Client: The target is a discoidin domain-containing protein from Victivallis vadensis: MKRTLFPAVLAASSLGLIAAGPAAAPAENLALGKNVSASTVESERLRAENAVDGKTNTRWQAKYYDNQWFTVDLGKPCAVGRVVLIWGSSAAKEFKIELSNDNKTWKEAFARKDGKLEMGKESFTFAPQEARYVRMNGRTRVGRAGFSIVEFEIYEK

The starting design is a 67-residue minibinder: SEEVRRAFRELLAVSNRVFDAFGARRAEIYRVHGGDPELLRRLDEELHAASDAIEAMFAVLRELKEQ

Structure prediction before any mutation:
């Protein structure tokens, strides 16, 4: 005896008397597939490239120390106004999001001193600025596991 | 929900105890066993397995938080 379930029926009965505005274009993740570097990597399978591969089942994992960083090289100067991080099993407690055009001098875009694991996925929005390099510069960890980033996303806005 | 946030904090506490135990064992291997390479290798294998299990549990909590 077969169990049959459900049709999902969506009835759209709107009699629109007002024209809808234009749809916004999807935001482009500037970091996807870009060159990356990190201060340390715990093992080969936890390499820095995992944080920009668009997959939520891979991560970058630093060695189990404070004072670690992760940098995305966009390849060219871009307008950067939003960064999204999906933290792994350990987030940064104290950290900065920093911007640079030469990977040597850095401008702070955001700073936090009270990071927590339950924040999980975090979005950092600021006035768009020209940057080729974007860095998470971690000073302290929330816990004793190493800094861990599942995905590092970068947007103009 | 507050239940999910509490679960994050509790799992973090477990994670910290696990990492502290591995750190203590590592120090003992150096102090008492002269940094025996085989003991260190086995410890690292166990630490990586524990770390992967903890990571998988945090991934579940992240998904629950999204609901």
């Amino acid at each position: 005896m077969k169990r049959t379930l459900f049709p999902a029926v969506l009835a759209a009965s709107s009699l629109g008397l007002i024209a809808a505005g234009p749809a916004a274009a999807p935001a482009e993740n500037l970091a996807l597939g870009k060159n990356v570097s990190a201060s340390t990597v715990e093992s080969e399978r936890l390499r820095a490239e995992n944080a920009v591969d668009g997959k939520t089942n891979t991560r970058w994992q630093a060695k189990y120390y404070d004072n670690q960083w992760f940098t995305v090289d966009l390849g060219k100067p871009c307008a950067v106004g939003r960064v999204v991080l999906i933290w792994g099993s350990s987030a940064a407690k104290e950290f900065k999001i920093e911007l640079s055009n030469d990977n040597k001098t850095w401008k702070e875009a955001f700073a936090r001193k009270d990071g927590k694991l339950e924040m999980g996925k975090e979005s950092f929005t600021f006035a768009p600025q020209e940057a080729r390099y974007v860095r998470m510069n971690g000073r302290t960890r929330v816990g004793r596991a190493g800094f861990s980033i599942v995905e590092f996303e970068i947007y103009e806005k | 929900s507050e239940e999910v946030r509490r679960a994050f904090r509790e799992l973090l506490a477990v994670s910290n105890r696990v990492f502290d135990a591995f750190g203590a064992r590592r120090a003992e291997i150096y102090r008492v066993h002269g940094g025996d390479p085989e003991l260190l290798r086995r410890l690292d294998e166990e630490l990586h397995a524990a770390s992967d299990a903890i990571e998988a549990m945090f991934a579940v909590l992240r998904e629950l938080k999204e609901q």

Where do they meet?

Consultant: Two binder helices lie across a site made mostly of target loops. It offers charged side chains at E42, R45, R59 and R144, polar groups at Q61, Y64 and S89, and nonpolar surface at L117, M119 and V142. All structures and binding changes here are computed predictions, not measurements.

Client: Binder S15, in the first helix, has no steady partner. True or false: S15Q weakens binding.

Consultant: False; predicted binding hardly shifts. Glutamine reaches target S89, but the new hydrogen bond may only replace bonds to water. The starting design stays.

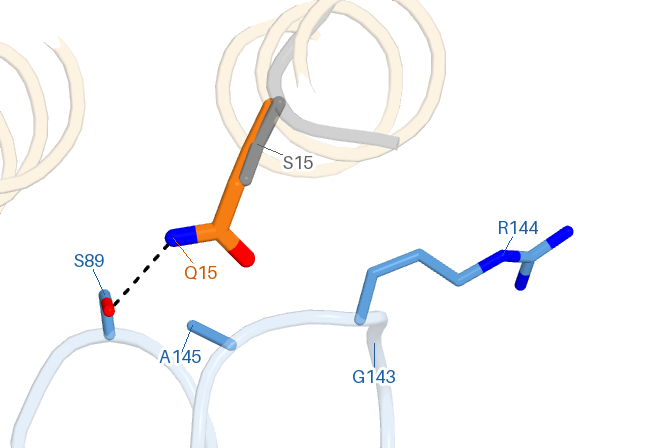
S15Q near target S89 and R144, with the old side chain gray, the new one orange and target residues blue. Dashes in these pictures mark polar contacts in a single prediction; the text follows the consensus of the predictions, so the two can differ.

Client: H48, in the second helix, hydrogen-bonds to target E42. After H48N, how well does the mutant bind?

Consultant: Less well, by prediction. Asparagine loses that bond and only grazes target R45, perhaps because it is too short to reach E42.

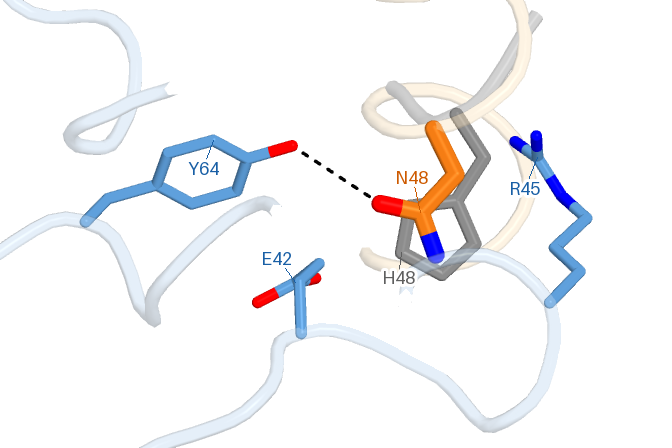
H48N with target E42, R45 and Y64.

Client: F19, in the first helix, rests against target Y64, R144 and A145. Evaluate F19H: better, worse or equivalent?

Consultant: Better in the prediction, making this the best design so far. Histidine touches the same residues, so the contacts don't explain the gain. A smaller, more polar ring may suit these partly polar neighbors.

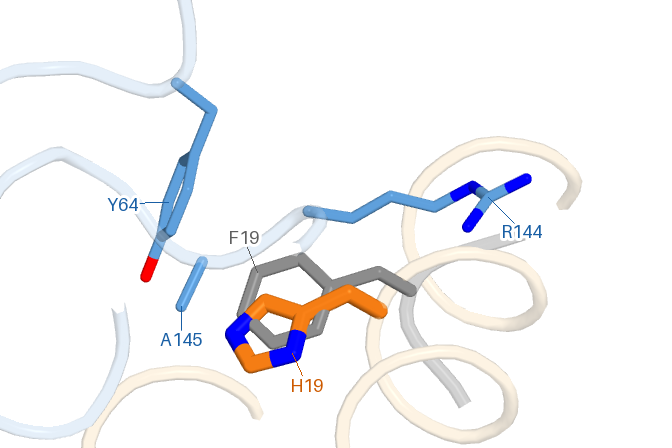
F19H with target Y64, R144 and A145.

Client: F8, earlier in that helix, lies against target E118. True or false: adding F8M weakens binding.

Consultant: False, predicted binding strengthens, and F8M is kept. Methionine meets target M119, as binder R9 and L12 now do, plausibly forming a nonpolar cluster. Binder H19 gains a hydrogen bond to target Y64, although packing loosens at target A145, R144 and Y64.

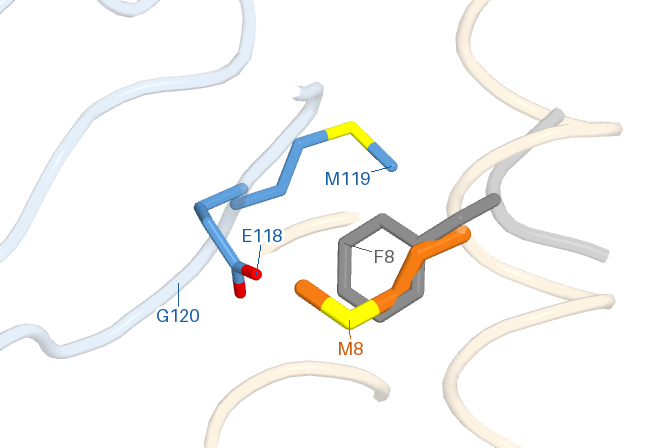
F8M with target E118, M119 and G120.

Client: Neighboring R9 touches target L117 and M119. How does binding look after R9E?

Consultant: Probably about the same, so R9 stays. Glutamate keeps both contacts, suggesting that the side chain's carbon stem matters more than its charge.

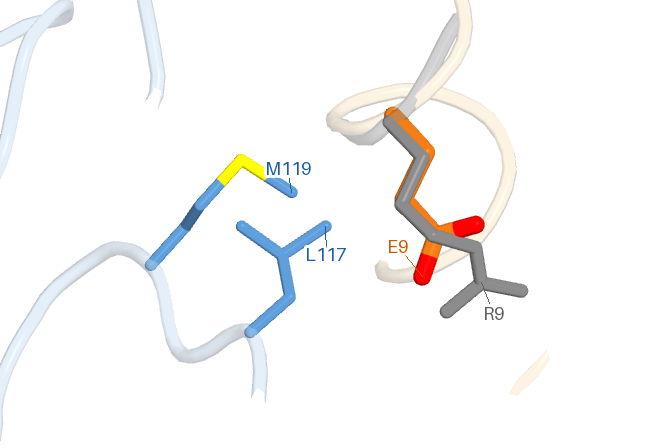
R9E with target L117 and M119.

Client: S51, in the second helix, just brushes target Y64. Is S51D better, worse or equivalent?

Consultant: Better, as modelled, and it joins F8M+F19H in the best design so far. Aspartate hydrogen-bonds to target Q61 and Y64, likely because its carboxylate reaches donors that serine cannot. Binder H19 gives up its bond to Y64 but regains target A145, while binder L47 returns to Y64 and H48 bonds to target E42.

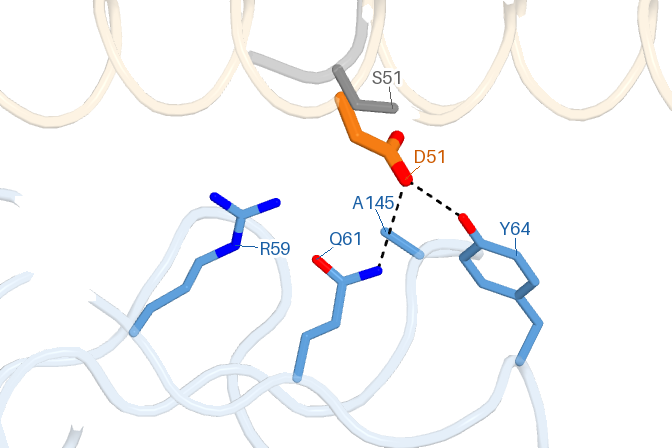
S51D with target R59, Q61 and Y64.

Client: D20, in the first helix, forms a salt bridge with target R144. True or false: D20L weakens binding.

Consultant: False; the prediction changes little, and D20 stays. Leucine loses the bridge but still lies along R144, so nonpolar contact may compensate for the charge pair.

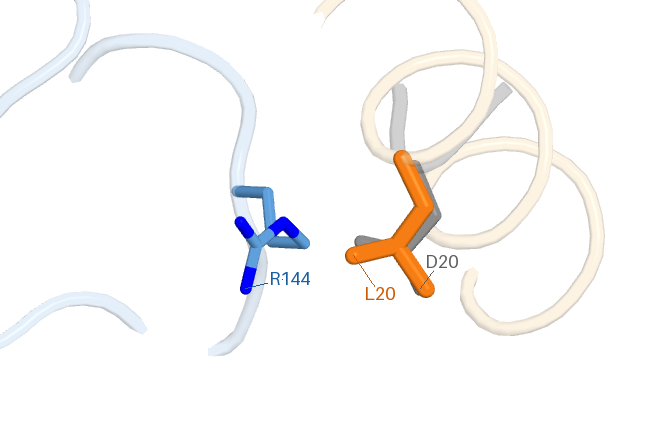
D20L with target R144.

Client: F58, in the second helix, sits against target S89 and M119. How well does the F58L mutant bind?

Consultant: Probably less well. Leucine touches target G88 and S89 but misses M119, suggesting that the larger ring is needed to span the gap.

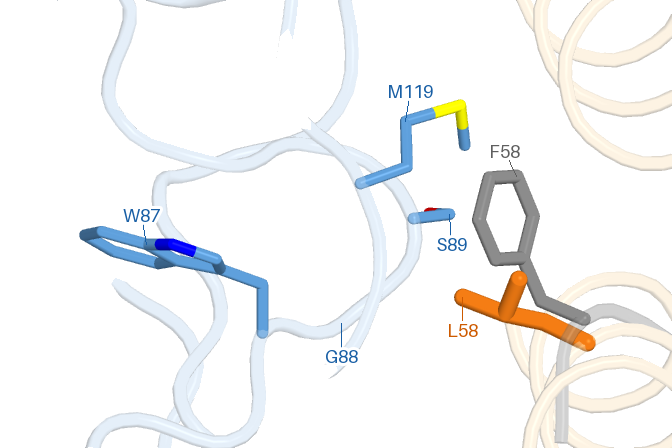
F58L with target G88, S89 and M119.

Client: N16, in the first helix, contacts target R144 and hydrogen-bonds to its backbone. What is your evaluation of N16Y?

Consultant: A worse binder, by prediction. Tyrosine bonds to the target backbone at V142 instead, and leans on G143 and R144. Binder D51 loses its bond to target Q61, and binder E55 loosens against target S89, so the bulky ring may shift the whole binder.

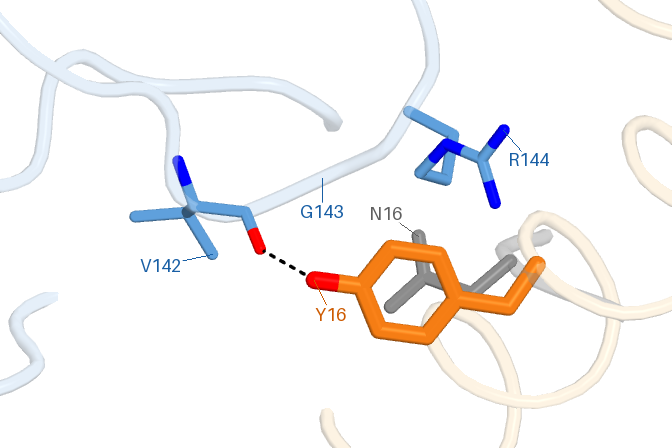
N16Y with target V142, G143 and R144.

Client: D51 hydrogen-bonds to target Q61 and Y64. True or false: D51E weakens binding.

Consultant: False; computed binding is about level, and D51 stays. Glutamate preserves both bonds and adds packing against Y64, so there seems to be room for a longer acid.

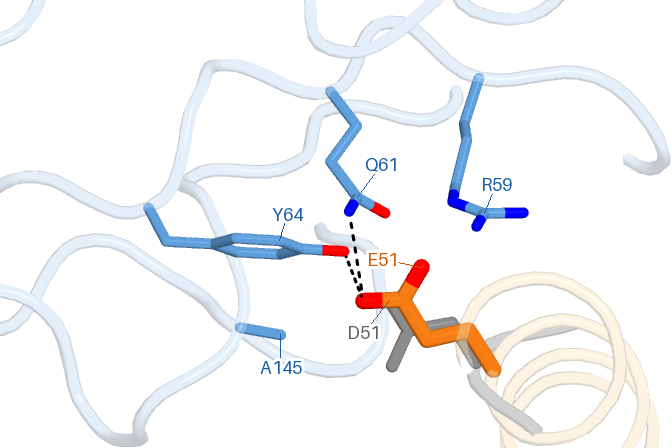
D51E with target Q61 and Y64.

Client: Back to N16 and its bond to the backbone of target R144. How does binding fare after N16D?

Consultant: Probably much as before, so N16 stays. Aspartate keeps the bond and the packing, presumably because it has nearly the same shape and can also accept a hydrogen bond.

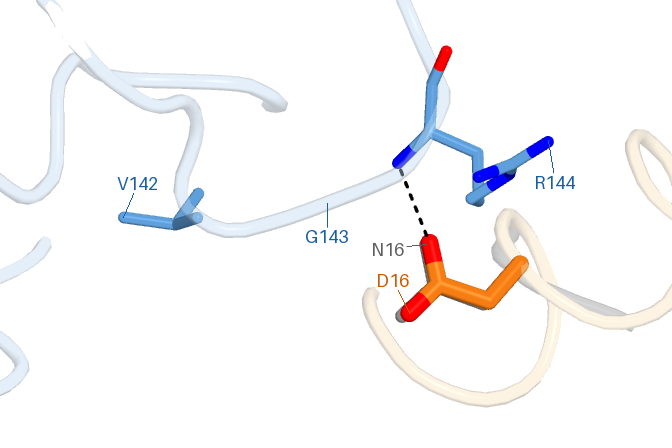
N16D with target V142, G143 and R144.

Client: Take D51 again, bonded to target Q61 and Y64. Is D51A better, worse or equivalent?

Consultant: Worse, as predicted binding goes. Alanine has no steady partner, and binder L47 and H48 lose target Y64 and E42, respectively. Binder H19 recovers its bond to Y64, apparently too little compensation. The acid may steady this stretch of helix.

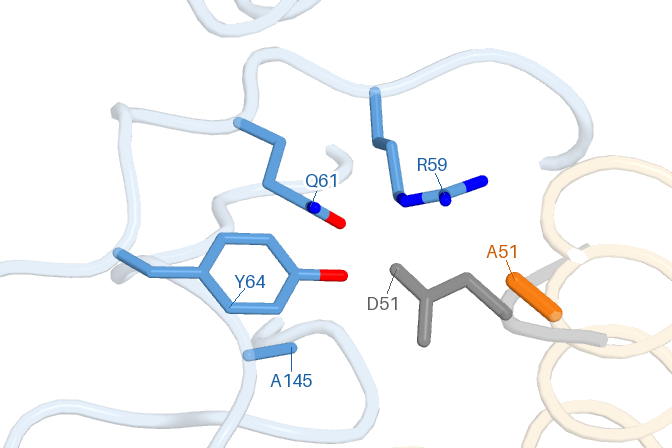
D51A with target Q61 and Y64.

Client: R5, near the binder's N-terminus, only skims target M119. True or false: R5N weakens binding.

Consultant: False; the prediction hardly moves, and R5 stays. Asparagine makes no lasting contact, and binder E55 loses some packing against target S89. Position 5 seems peripheral.

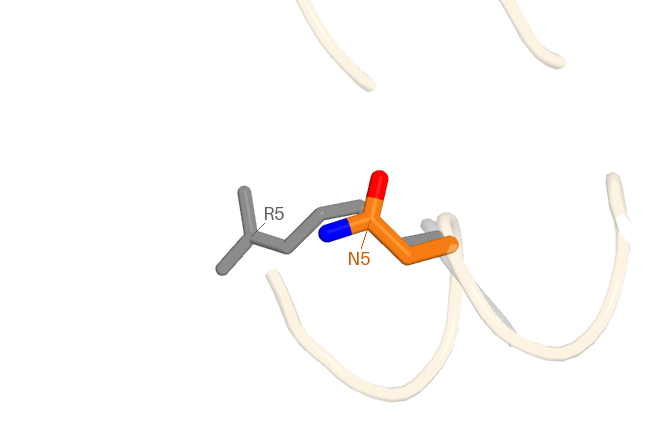
R5N, with no target residue close enough to be drawn.

Client: E55, in the second helix, salt-bridges target R59, touches G88 and hydrogen-bonds to the side chain and backbone of S89. How well does E55D bind?

Consultant: Probably about as well, so E55 stays. Aspartate loses the bond to the S89 side chain and the packing against G88 and S89. It keeps the salt bridge and backbone bond, which may be what matters most.

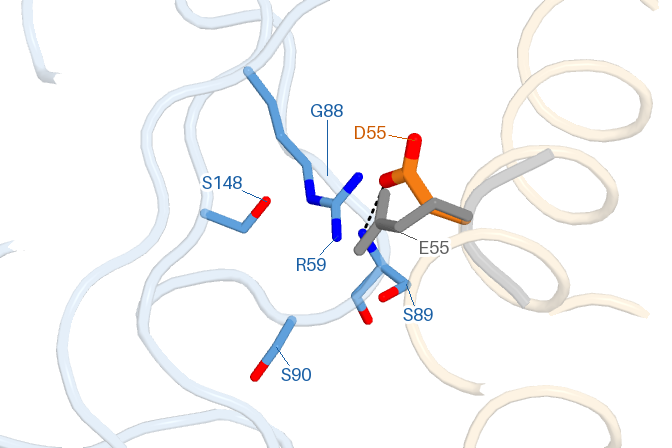
E55D with target R59, G88 and S89.

Client: L12, in the first helix, nestles against target M119 and V142. How do you rate L12F?

Consultant: A far worse binder in the prediction. Phenylalanine keeps those partners and adds target L117 and G143, so the contacts alone don't explain the drop. The rigid ring may crowd a space that fits leucine.

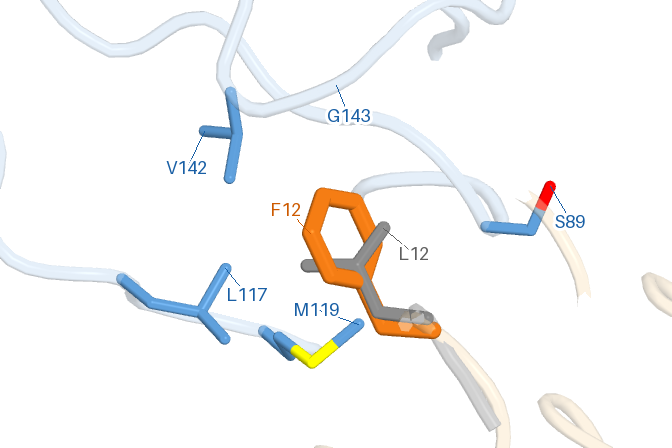
L12F with target L117, M119, V142 and G143.

Client: True or false: D51L, replacing the acid bonded to target Q61 and Y64, weakens binding.

Consultant: True, predicted binding falls. Leucine merely grazes Y64, and binder L47 and H48 again lose their partners. Since alanine also falls short while glutamate holds up, hydrogen bonding seems more important here than bulk.

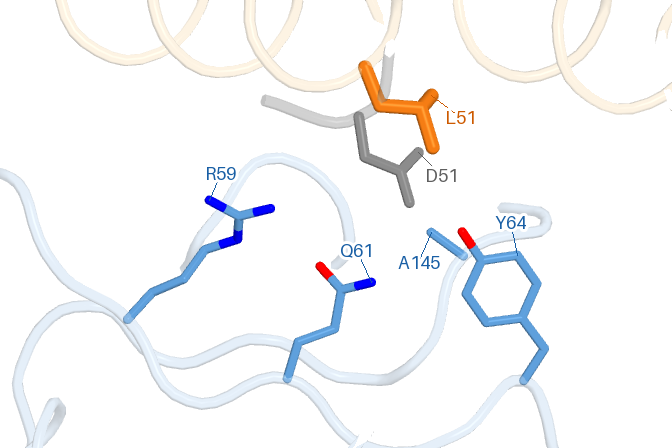
D51L with target Q61 and Y64.

Client: H48 touches target E42 and hydrogen-bonds to it. After H48D, how well does the mutant bind?

Consultant: Probably less well. Aspartate forms a salt bridge with target R45 but abandons E42, and binder D51 loses its bond to target Q61. Asparagine also gives up E42, so that contact may be the common cause, with charge repulsion possibly adding to it here.

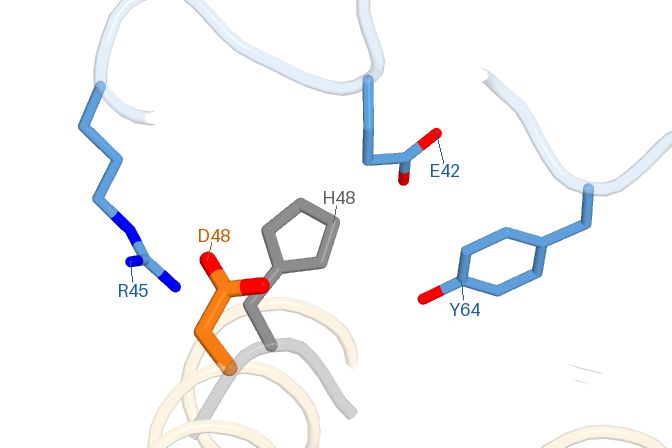
H48D with target E42, R45 and Y64.

Client: Consider L12 again, against target M119 and V142. Is L12K better, worse or equivalent?

Consultant: Far worse, as modelled. Lysine keeps only V142, while binder R9 loses target L117 and binder E55 loosens against target S89. A charge is probably costly in this nonpolar spot. Together with phenylalanine, this suggests that both shape and hydrophobicity matter.

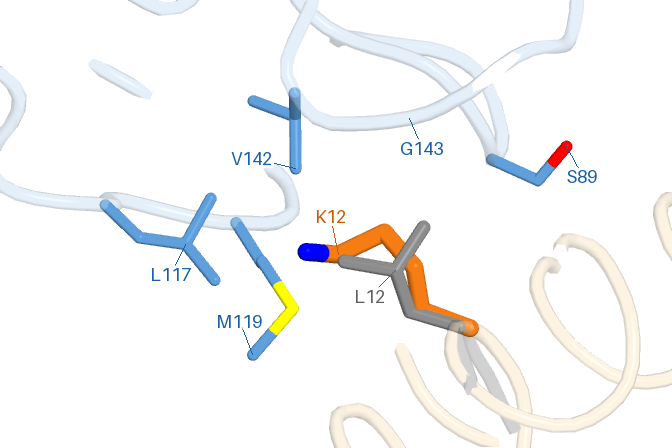
L12K with target L117, M119 and V142.

Client: H19 contacts target Y64, R144 and A145. True or false: H19P weakens binding.

Consultant: True, according to the prediction. Proline keeps Y64 and R144 but loses A145, while binder N16 picks up target G143. Proline lacks a backbone NH and may also distort the helix.

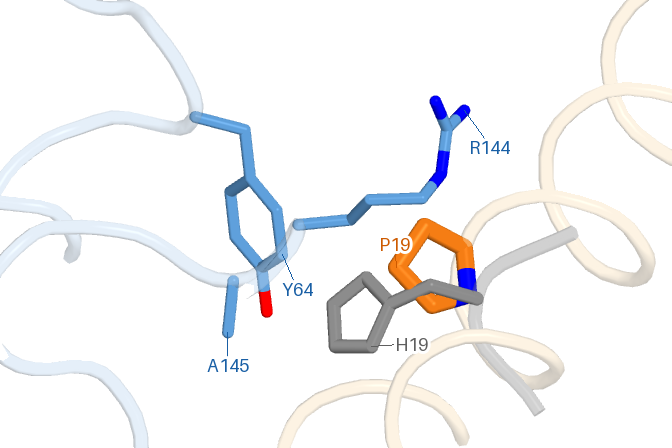
H19P with target Y64, R144 and A145.

Client: Which design is best overall?

Consultant: The one carrying F8M+F19H+S51D, which is predicted to bind far better than the start, with a confidently modelled interface: SEEVRRAMRELLAVSNRVHDAFGARRAEIYRVHGGDPELLRRLDEELHAADDAIEAMFAVLRELKEQ

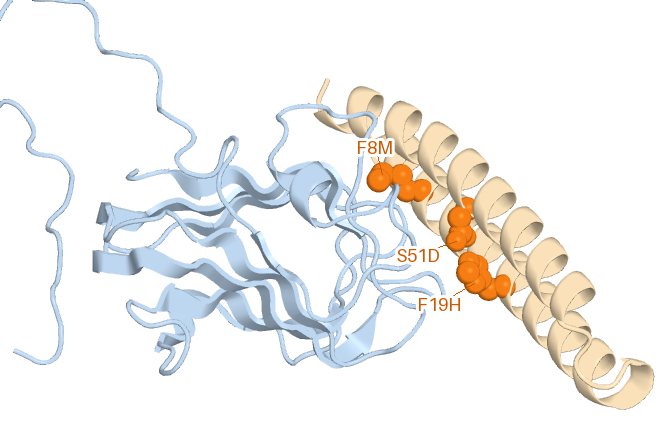
The whole final complex, with the target pale blue, the binder pale orange and the side chains that differ from the start as orange spheres.

Client: What does this target want from a binder?

Consultant: The predictions favor a fitted nonpolar group around target M119: methionine at binder position 8, phenylalanine at 58 and especially leucine at 12, which also meets target V142. Along the target loop bearing R144, they favor asparagine or aspartate at binder 16 and histidine at 19.

On the second helix, they favor histidine at 48 facing target E42, and either acid at 51 for target Q61 and Y64. Either acid also serves at 55, facing target R59 and S89. Binder positions 5, 9, 15 and 20 tolerate the substitutions tried.

The predictions argue against phenylalanine or lysine at 12, tyrosine at 16, proline at 19, asparagine or aspartate at 48, alanine or leucine at 51, and leucine at 58. Fit and chemical match appear to matter more than simply adding contacts.